# Nanobody substitutions against PRD domain protein EF_0829/AHA_3910

Target, PRD domain protein EF_0829/AHA_3910 from Morganellaceae (possibly one domain of it): MVKNNLEPMEVTKELLLTISDRLKEIGSYTTNIQQQMMESHVKAMVLRAKTGELLPAVDKSLFTDISLESMQLAEQIINMLPGLAIEEAWLLSVHFEIARANS

Starting nanobody, numbered sequentially along the chain: QVQLQESGGGLVQPGGSLRLSCAASGSISNVFAVGWYRQTPGNQRELVATILGGLRPRYADSLKGRFTISRENAENTVYLQMNSLKPEDTAIYYCKYVTWDEGGNPVDYWGQGTQVTVSS

Backbone model:
């Protein structure tokens, strides 16, 4: 868990560095537009963790074929923040599947 | 905002083929999933086919290789090739795009639907 008293921008930077390192370990990368979308998502996720705001309902059937590797990475990232629902991991994992498709 | 327009539906004999098209207008850079669904009167929309991110297409088990979804990003268009059509394929077919909003929340956009009728 990252420290709860860090500013959202600092927490976001820490998560994005962690994601970058993990993607490199599996031979993956993001394009510029993919990175921008992912950064916007991670910033919002950090804010939800701090405010307690919930995600809208998510259609689980969209995520049936997410790889175990991408899902495990997403779960690792959301577990660095308090109180996030598993649906956050489903949504985040799509960014990792997209990155993996680049290589 | 994404606006969707389906085309390609119509009347076809059993065993025939149709190709449905779904043209999107607006920005598609934040689309992470596309798909086709179908609906008969009195029933819920059911999945036909989807593409999530860069994954291979996923199909409803009942279709077993008769339908093919494809995506042409340069044209902002999603297709459904429907072969070996059966009367039970008669339905309204809807395309769906799923986008991220700024917060990473999914936002669904649906077309208005195109009728497919398979009649002997």
């Amino acid at each position: 868990m990252v420290k709860n008293n860090l500013e959202p921008m600092e927490v976001t930077k820490e998560l994005l560095l962690t994601i970058s390192d993990r993607l490199k370990e599996i031979g993956s990368y993001t394009t510029n537009i993919q990175q921008q979308m992912m950064e916007s998502h991670v910033k919002a996720m950090v804010l939800r963790a701090k405010t307690g705001e919930l995600l809208p309902a998510v259609d689980k059937s969209l995520f049936t074929d997410i790889s175990l590797e991408s899902m495990q990475l997403a779960e690792q990232i959301i577990n660095m923040l308090p109180g996030l629902a598993i649906e956050e991991a489903w949504l985040l994992s799509v960014h990792f599947e997209i990155a993996r498709a680049n290589s | 905002q994404v606006q969707l327009q389906e085309s390609g539906g119509g009347l076809v004999q059993p065993g025939g083929s149709l190709r449905l098209s779904c043209a999107a207008s607006g920005s598609i850079s934040n689309v992470f999933a596309v798909g086709w669904y179908r609906q008969t009167p009195g029933n819920q929309r059911e999945l036909v086919a989807t593409i999530l991110g860069g994954l291979r297409p996923r199909y409803a088990d009942s279709l077993k290789g008769r339908f093919t979804i494809s995506r042409e990003n340069a044209e902002n268009t999603v297709y459904l090739q429907m072969n070996s059509l059966k009367p039970e394929d008669t339905a309204i077919y809807y395309c769906k795009y799923v986008t991220w909003d700024e917060g990473g929340n999914p936002v669904d956009y649906w077309g208005q639907g195109t009728q497919v009728t398979v009649s002997s």

All structures and binding outcomes described here were predicted by computation, not measured.

## 1. R58L, W100L, G103W

For this binder, R58L, W100L and G103W together were predicted to hinder binding severely. In CDR2, R58 had formed a salt bridge with target D65, which leucine could only pack against. In CDR3, W100 had rested on target H41, L91, V94 and H95, whereas L100 merely grazed H41. W103 traded a backbone hydrogen bond to target R48 for packing on target L47, and binder K96 lost its salt bridge to target D59. Losing the large aromatic ring and the charge pairs probably mattered, though no substitution was isolated. The starting sequence remained the working design.

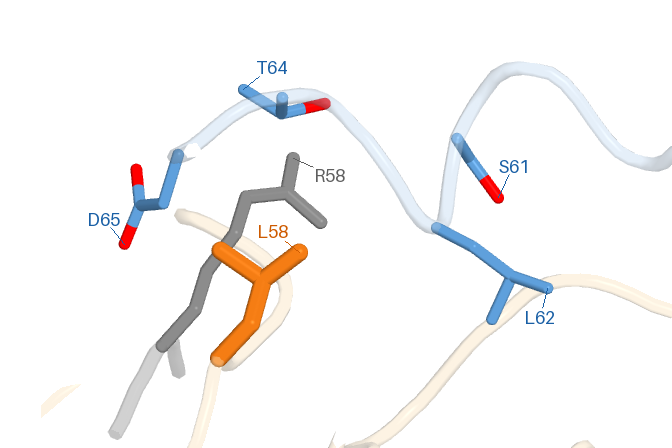
R58L near target S61, L62, T64 and D65, with the old side chain gray, the new one orange and target residues blue. Only one of the repeated predictions is pictured each time, with dashes for its possible hydrogen bonds; the text follows the consensus of the predictions, so the two can differ.

## 2. F32R, L55P, N105V

The combination of F32R, L55P and N105V tended to worsen predicted binding. In CDR1, F32 had packed on target F63 and V94, while arginine lay against target M37 and I98, bringing a charge to nonpolar side chains. Proline gave up the contacts of binder L55 with target D65 and E97, and V105 kept the packing on target P56. The losses at binder positions 32 and 55 were plausible causes, and the mutant was set aside.

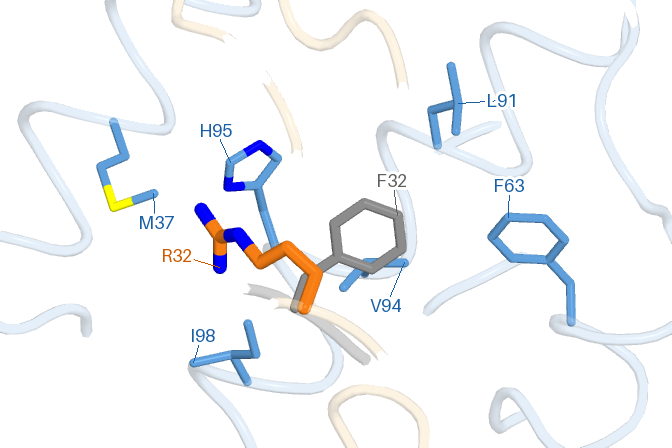
F32R among target M37, F63, V94 and I98.

## 3. L55Y, G104L, P106V

With L55Y, G104L and P106V, the nanobody likely ranked far below the working design as a binder. No reliable bound structure emerged, so there were no new contacts to compare. Previously, binder L55 had packed on target D65 and E97, G104 had skimmed target H41 and L91, and P106 had rested on L91. Added bulk or altered CDR3 backbone preferences may have disturbed the fit.

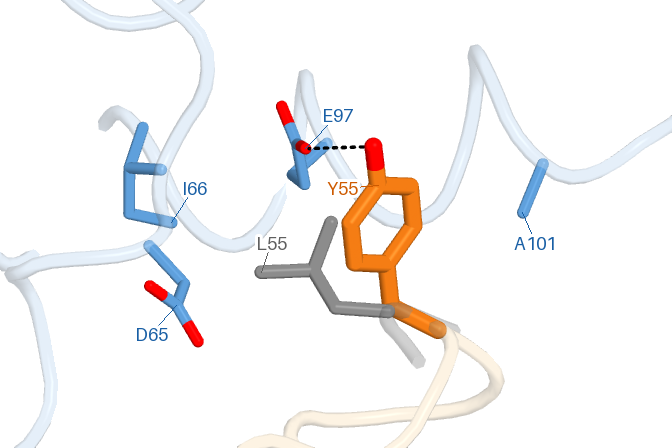
L55Y beside target D65, I66, E97 and A101.

## 4. G103D

Carrying G103D, the binder formed a predicted interaction with the target that roughly matched that of the working design. Aspartate only brushed target S40, H41 and A44. The backbone hydrogen bonds from binder G103 to target R48 and from binder E102 to target S40 both disappeared, which suggested that they contributed little. The substitution was not adopted at this point.

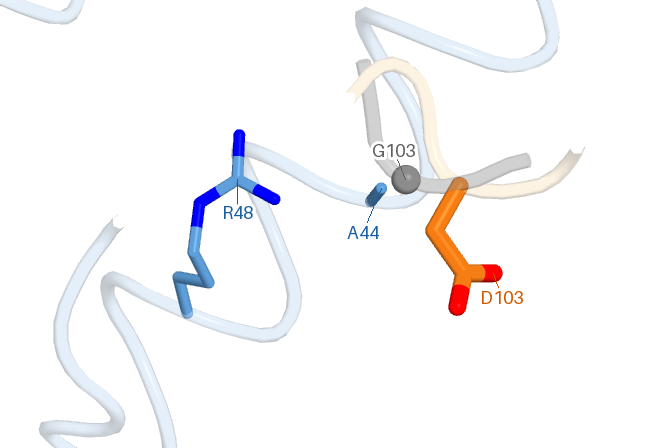
G103D near target A44 and R48.

## 5. G54Y, L55I, P106M

G54Y, L55I and P106M greatly weakened predicted binding to the target, and the complex could not be modelled with confidence. Binder G54 had sat lightly against target I98 and A101, where a tyrosine may have been too large. Isoleucine changed the branching of the residue facing target D65 and E97, and methionine replaced the rigid proline on target L91. Their effects could not be separated.

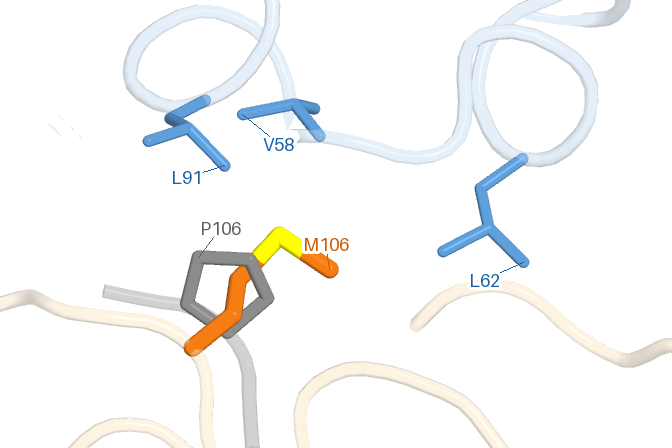
P106M near target V58, L62 and L91.

## 6. P106R

For this binder, P106R alone was predicted to hinder binding severely, leaving no dependable placement on the target. Binder P106 had packed against the hydrophobic target L91. Because the valine- and methionine-containing mutants had also fared badly, charge was not necessarily the explanation. The proline ring, which restricts the backbone, may have held CDR3 in a suitable shape.

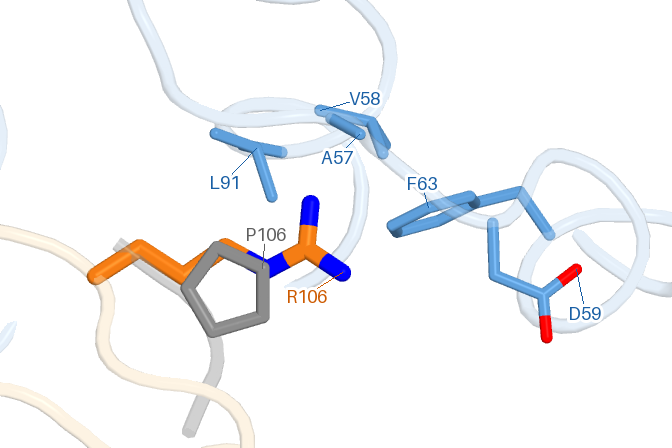
P106R near target V58, D59, F63 and L91.

## 7. N30H, L52Y, L55V

Together, N30H, L52Y and L55V tended to worsen predicted binding sharply, and no credible complex was obtained. Binder N30 had only grazed target M37, but L52 in CDR2 had nestled against target F63, I66 and V94. A longer, hydroxyl-bearing tyrosine may have fitted that nonpolar patch poorly. Valine also shortened the side chain that had reached from binder position 55 to target D65 and E97.

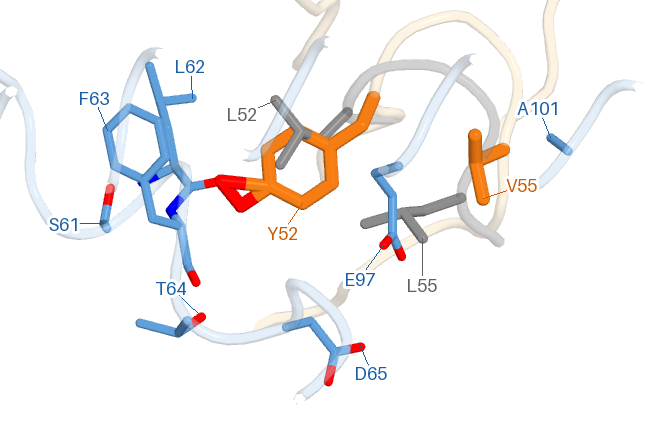
L52Y and L55V near target L62, F63, D65 and E97.

## 8. L52H, G53K, N105L

With L52H, G53K and N105L, the nanobody likely ranked below the working design as a binder. H52 packed on target L62 and hydrogen-bonded to its backbone, but abandoned leucine's contacts with target F63, I66 and V94. Binder G53 had brushed target I98, whereas K53 found no stable partner. L105 still rested on target P56. The new hydrogen bond apparently did not make up for the lost hydrophobic packing, and the mutant was dropped.

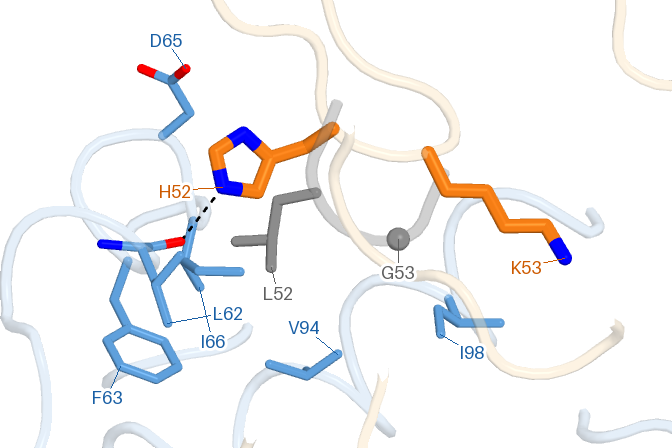
L52H and G53K near target L62, F63, I66, V94 and I98.

## 9. R58K, G103S

Carrying R58K and G103S, the binder was predicted to engage the target about as strongly as the working design did. Lysine lost arginine's salt bridge to target D65 but packed on that residue and hydrogen-bonded to target T64 and the backbone of S61. S103 lost the backbone hydrogen bond to target R48 and made only glancing contact. Alternative polar contacts seemed able to replace the salt bridge. The working design stayed as it was.

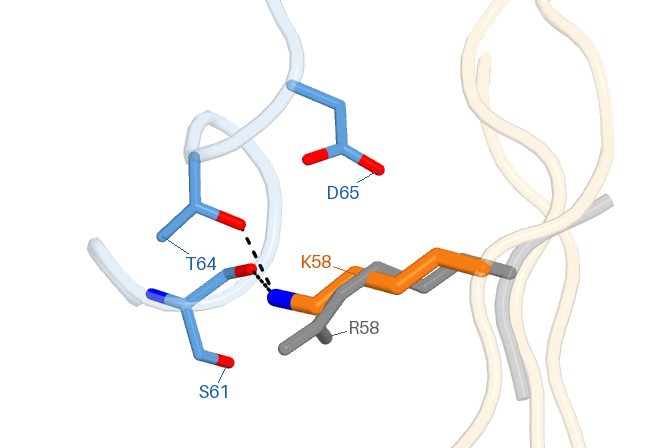
R58K beside target S61, T64 and D65.

## 10. F32I, G54P, D108N

F32I, G54P and D108N strengthened predicted binding to the target. Where binder G54 had only skimmed target I98 and A101, proline packed on both and on E97. Its compact ring may have filled a gap while stiffening CDR2. I32 gave up phenylalanine's packing on target F63 and just touched V94, and neither D108 nor N108 held a steady target contact. The contacts pointed to G54P, although it was not tested alone. All three substitutions entered the working design.

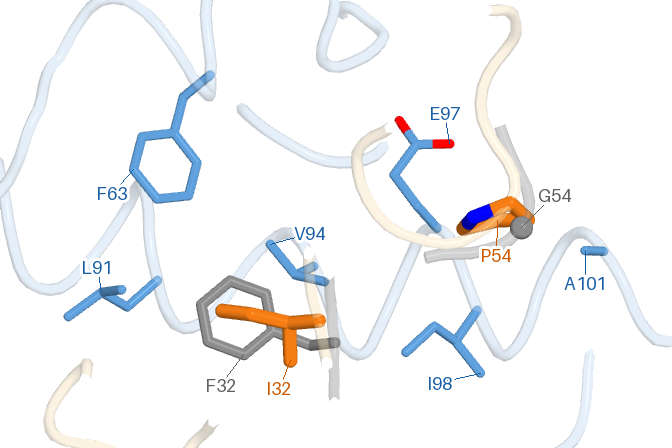
G54P and F32I near target F63, V94, E97, I98 and A101.

## 11. E102K, G104R, P106E

For this binder, E102K, G104R and P106E were predicted to be highly detrimental, with no trustworthy bound arrangement. Binder E102 had made a backbone hydrogen bond to target S40, G104 had lain near target H41 and L91, and P106 had packed on L91. The mutant reversed one charge and added two more in CDR3. Removing the proline may have been enough, given the result for P106R.

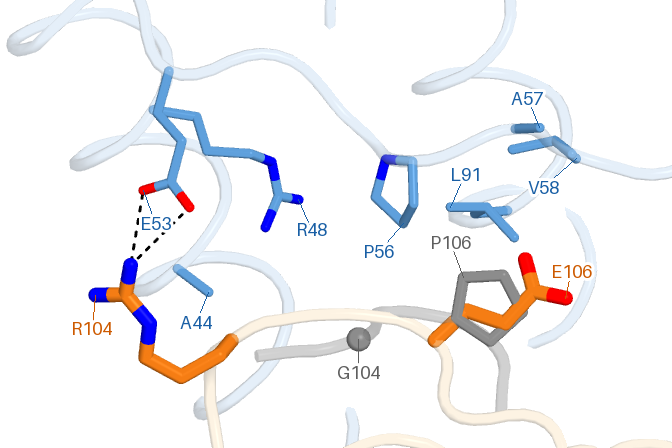
P106E and G104R near target A44, R48, P56, V58 and L91.

## 12. L52Y, G104L

The pair L52Y and G104L tended to worsen predicted binding drastically, and the nanobody could not be confidently positioned. Tyrosine replaced the leucine seated on target F63, I66 and V94, while leucine replaced a glycine just touching target H41 and L91. Crowding at either site was plausible, as was a need for glycine's backbone freedom in CDR3.

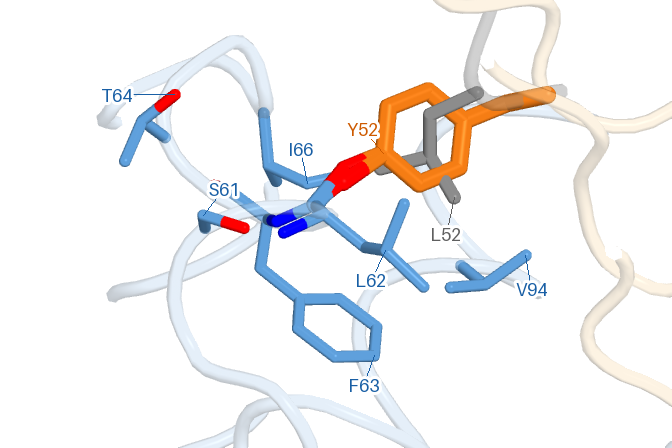
L52Y among target L62, F63, I66 and V94.

## 13. N105W

With N105W, the nanobody likely ranked alongside the working design as a binder. Asparagine had packed only on target P56, whereas tryptophan spread across target R48, L55, P56, V58, E88 and L91. The contacts did not explain why this broader coverage brought no predicted gain. N105 was retained.

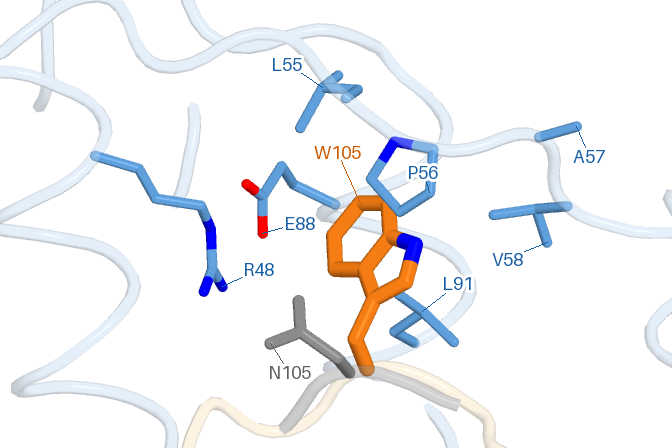
N105W near target R48, L55, P56, V58, E88 and L91.

## 14. G103D

Carrying G103D, the binder formed a predicted interaction stronger than that of the working design, which now contained I32, P54 and N108. Aspartate again lost the backbone hydrogen bond to target R48 and only grazed target S40 and A44. Elsewhere, binder I32 gained packing on target F63, and binder R58 gained a hydrogen bond to target T64. The benefit therefore seemed indirect and dependent on the surrounding sequence, since the same substitution had been neutral in mutant 4. D103 was carried forward.

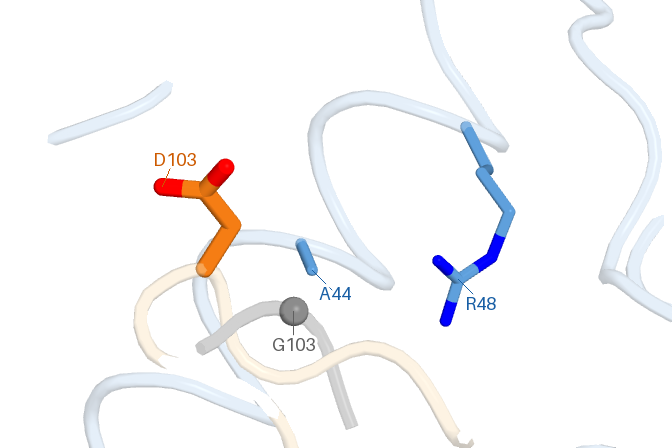
G103D beside target A44 and R48.

## 15. L55N

L55N weakened predicted binding to the target. Binder L55 had packed on target D65 and E97, but asparagine kept no lasting contact. New contacts from binder R56 to target D65 and S67, and from binder A33 to target L62, did not compensate. Although its partners were acidic, leucine probably suited this site by lying against their carbon atoms. It stayed in the working design.

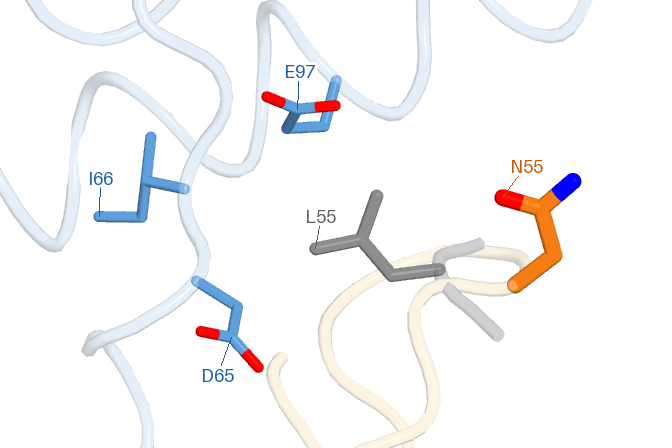
L55N near target D65, I66 and E97.

## 16. D103L

For this binder, D103L was predicted to be roughly binding-neutral. Leucine, like aspartate, only brushed target S40 and A44, while binder L47 picked up packing on target L62. This suggested that the gain from G103D had not required a negative charge and may have come from replacing glycine in this background. D103 was kept.

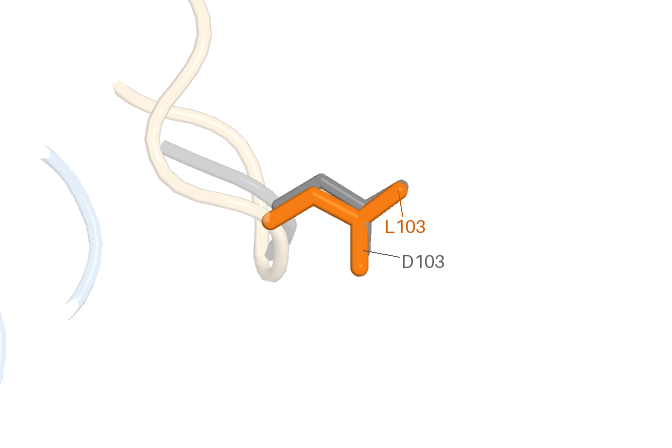
D103L, with no target residue close enough to be drawn.

## 17. V98L, E102S

The pair V98L and E102S tended to improve predicted binding. In the working design, binder V98 had only skimmed target L62, whereas the longer leucine packed on target V58. Position 102 touched target S40 lightly as either glutamate or serine. Binder W100 gained a hydrogen bond to target H41, and framework residues Y37 and L47 gained packing on target D59 and L62, respectively. Better hydrophobic filling at position 98 was a plausible cause, though not isolated. Both substitutions joined the working design.

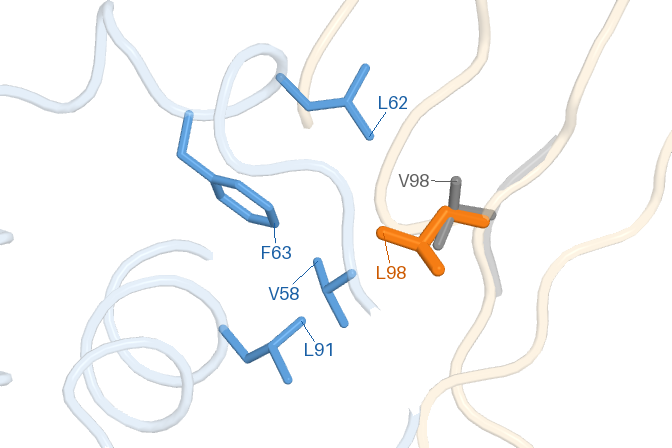
V98L near target V58, L62, F63 and L91.

## 18. L52Y, L98S, G104L

With L52Y, L98S and G104L, the nanobody likely ranked far below the working design as a binder, and no convincing complex was predicted. Serine removed the leucine that had packed on target V58. The other substitutions enlarged binder L52, against target F63, I66 and V94, and binder G104, near target M37, S40, H41 and A44. That pair had already disrupted the model in mutant 12, so the effect of L98S remained unknown.

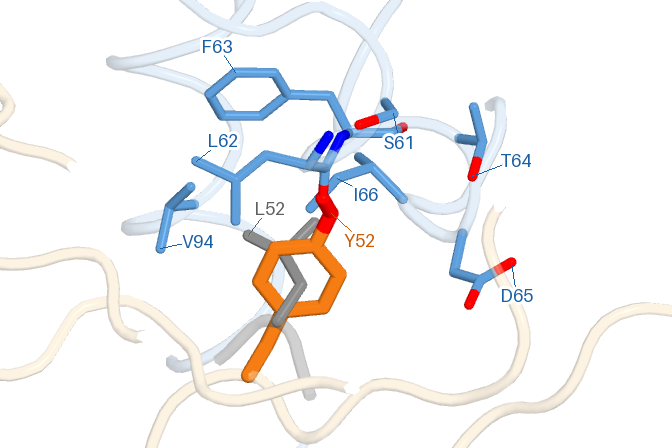
L52Y near target L62, F63, D65, I66 and V94.

## Final design and target preferences

The best design was mutant 17, carrying F32I, G54P, V98L, E102S, G103D and D108N. It was predicted to bind far better than the starting nanobody, with a confidently modelled interface.

Final sequence: QVQLQESGGGLVQPGGSLRLSCAASGSISNVIAVGWYRQTPGNQRELVATILGPLRPRYADSLKGRFTISRENAENTVYLQMNSLKPEDTAIYYCKYLTWDSDGNPVNYWGQGTQVTVSS

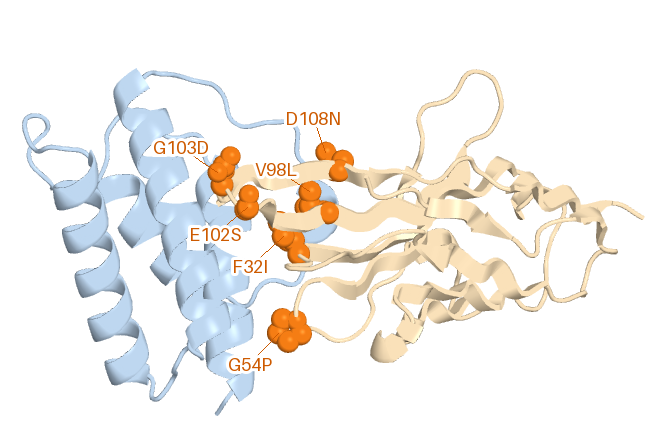
The final complex, with the target pale blue, the binder pale orange and side chains that differ from the start shown as orange spheres.

The predictions favored well-fitted nonpolar side chains on a largely helical target surface. Binder I32 and L52 covered target F63 and V94, while P54 and L55 met target E97, with P54 extending to I98 and A101. In CDR3, the broad ring of W100 spanned target M37, H41, V94, H95 and I98, L98 reached target V58, and P106 packed on target L55, P56, V58 and L91. A long, basic side chain at binder position 58 suited target S61, T64 and D65. Binder positions 103 and 105 tolerated varied chemistry.

The predictions most clearly disfavored arginine in place of binder P106 and asparagine in place of binder L55. Every other mutant that replaced either residue also ranked lower, as did those that changed binder L52, W100 or G104, although only combinations supported those cautions. Overall, the models favored keeping these residues and filling nearby gaps with modestly sized hydrophobic side chains.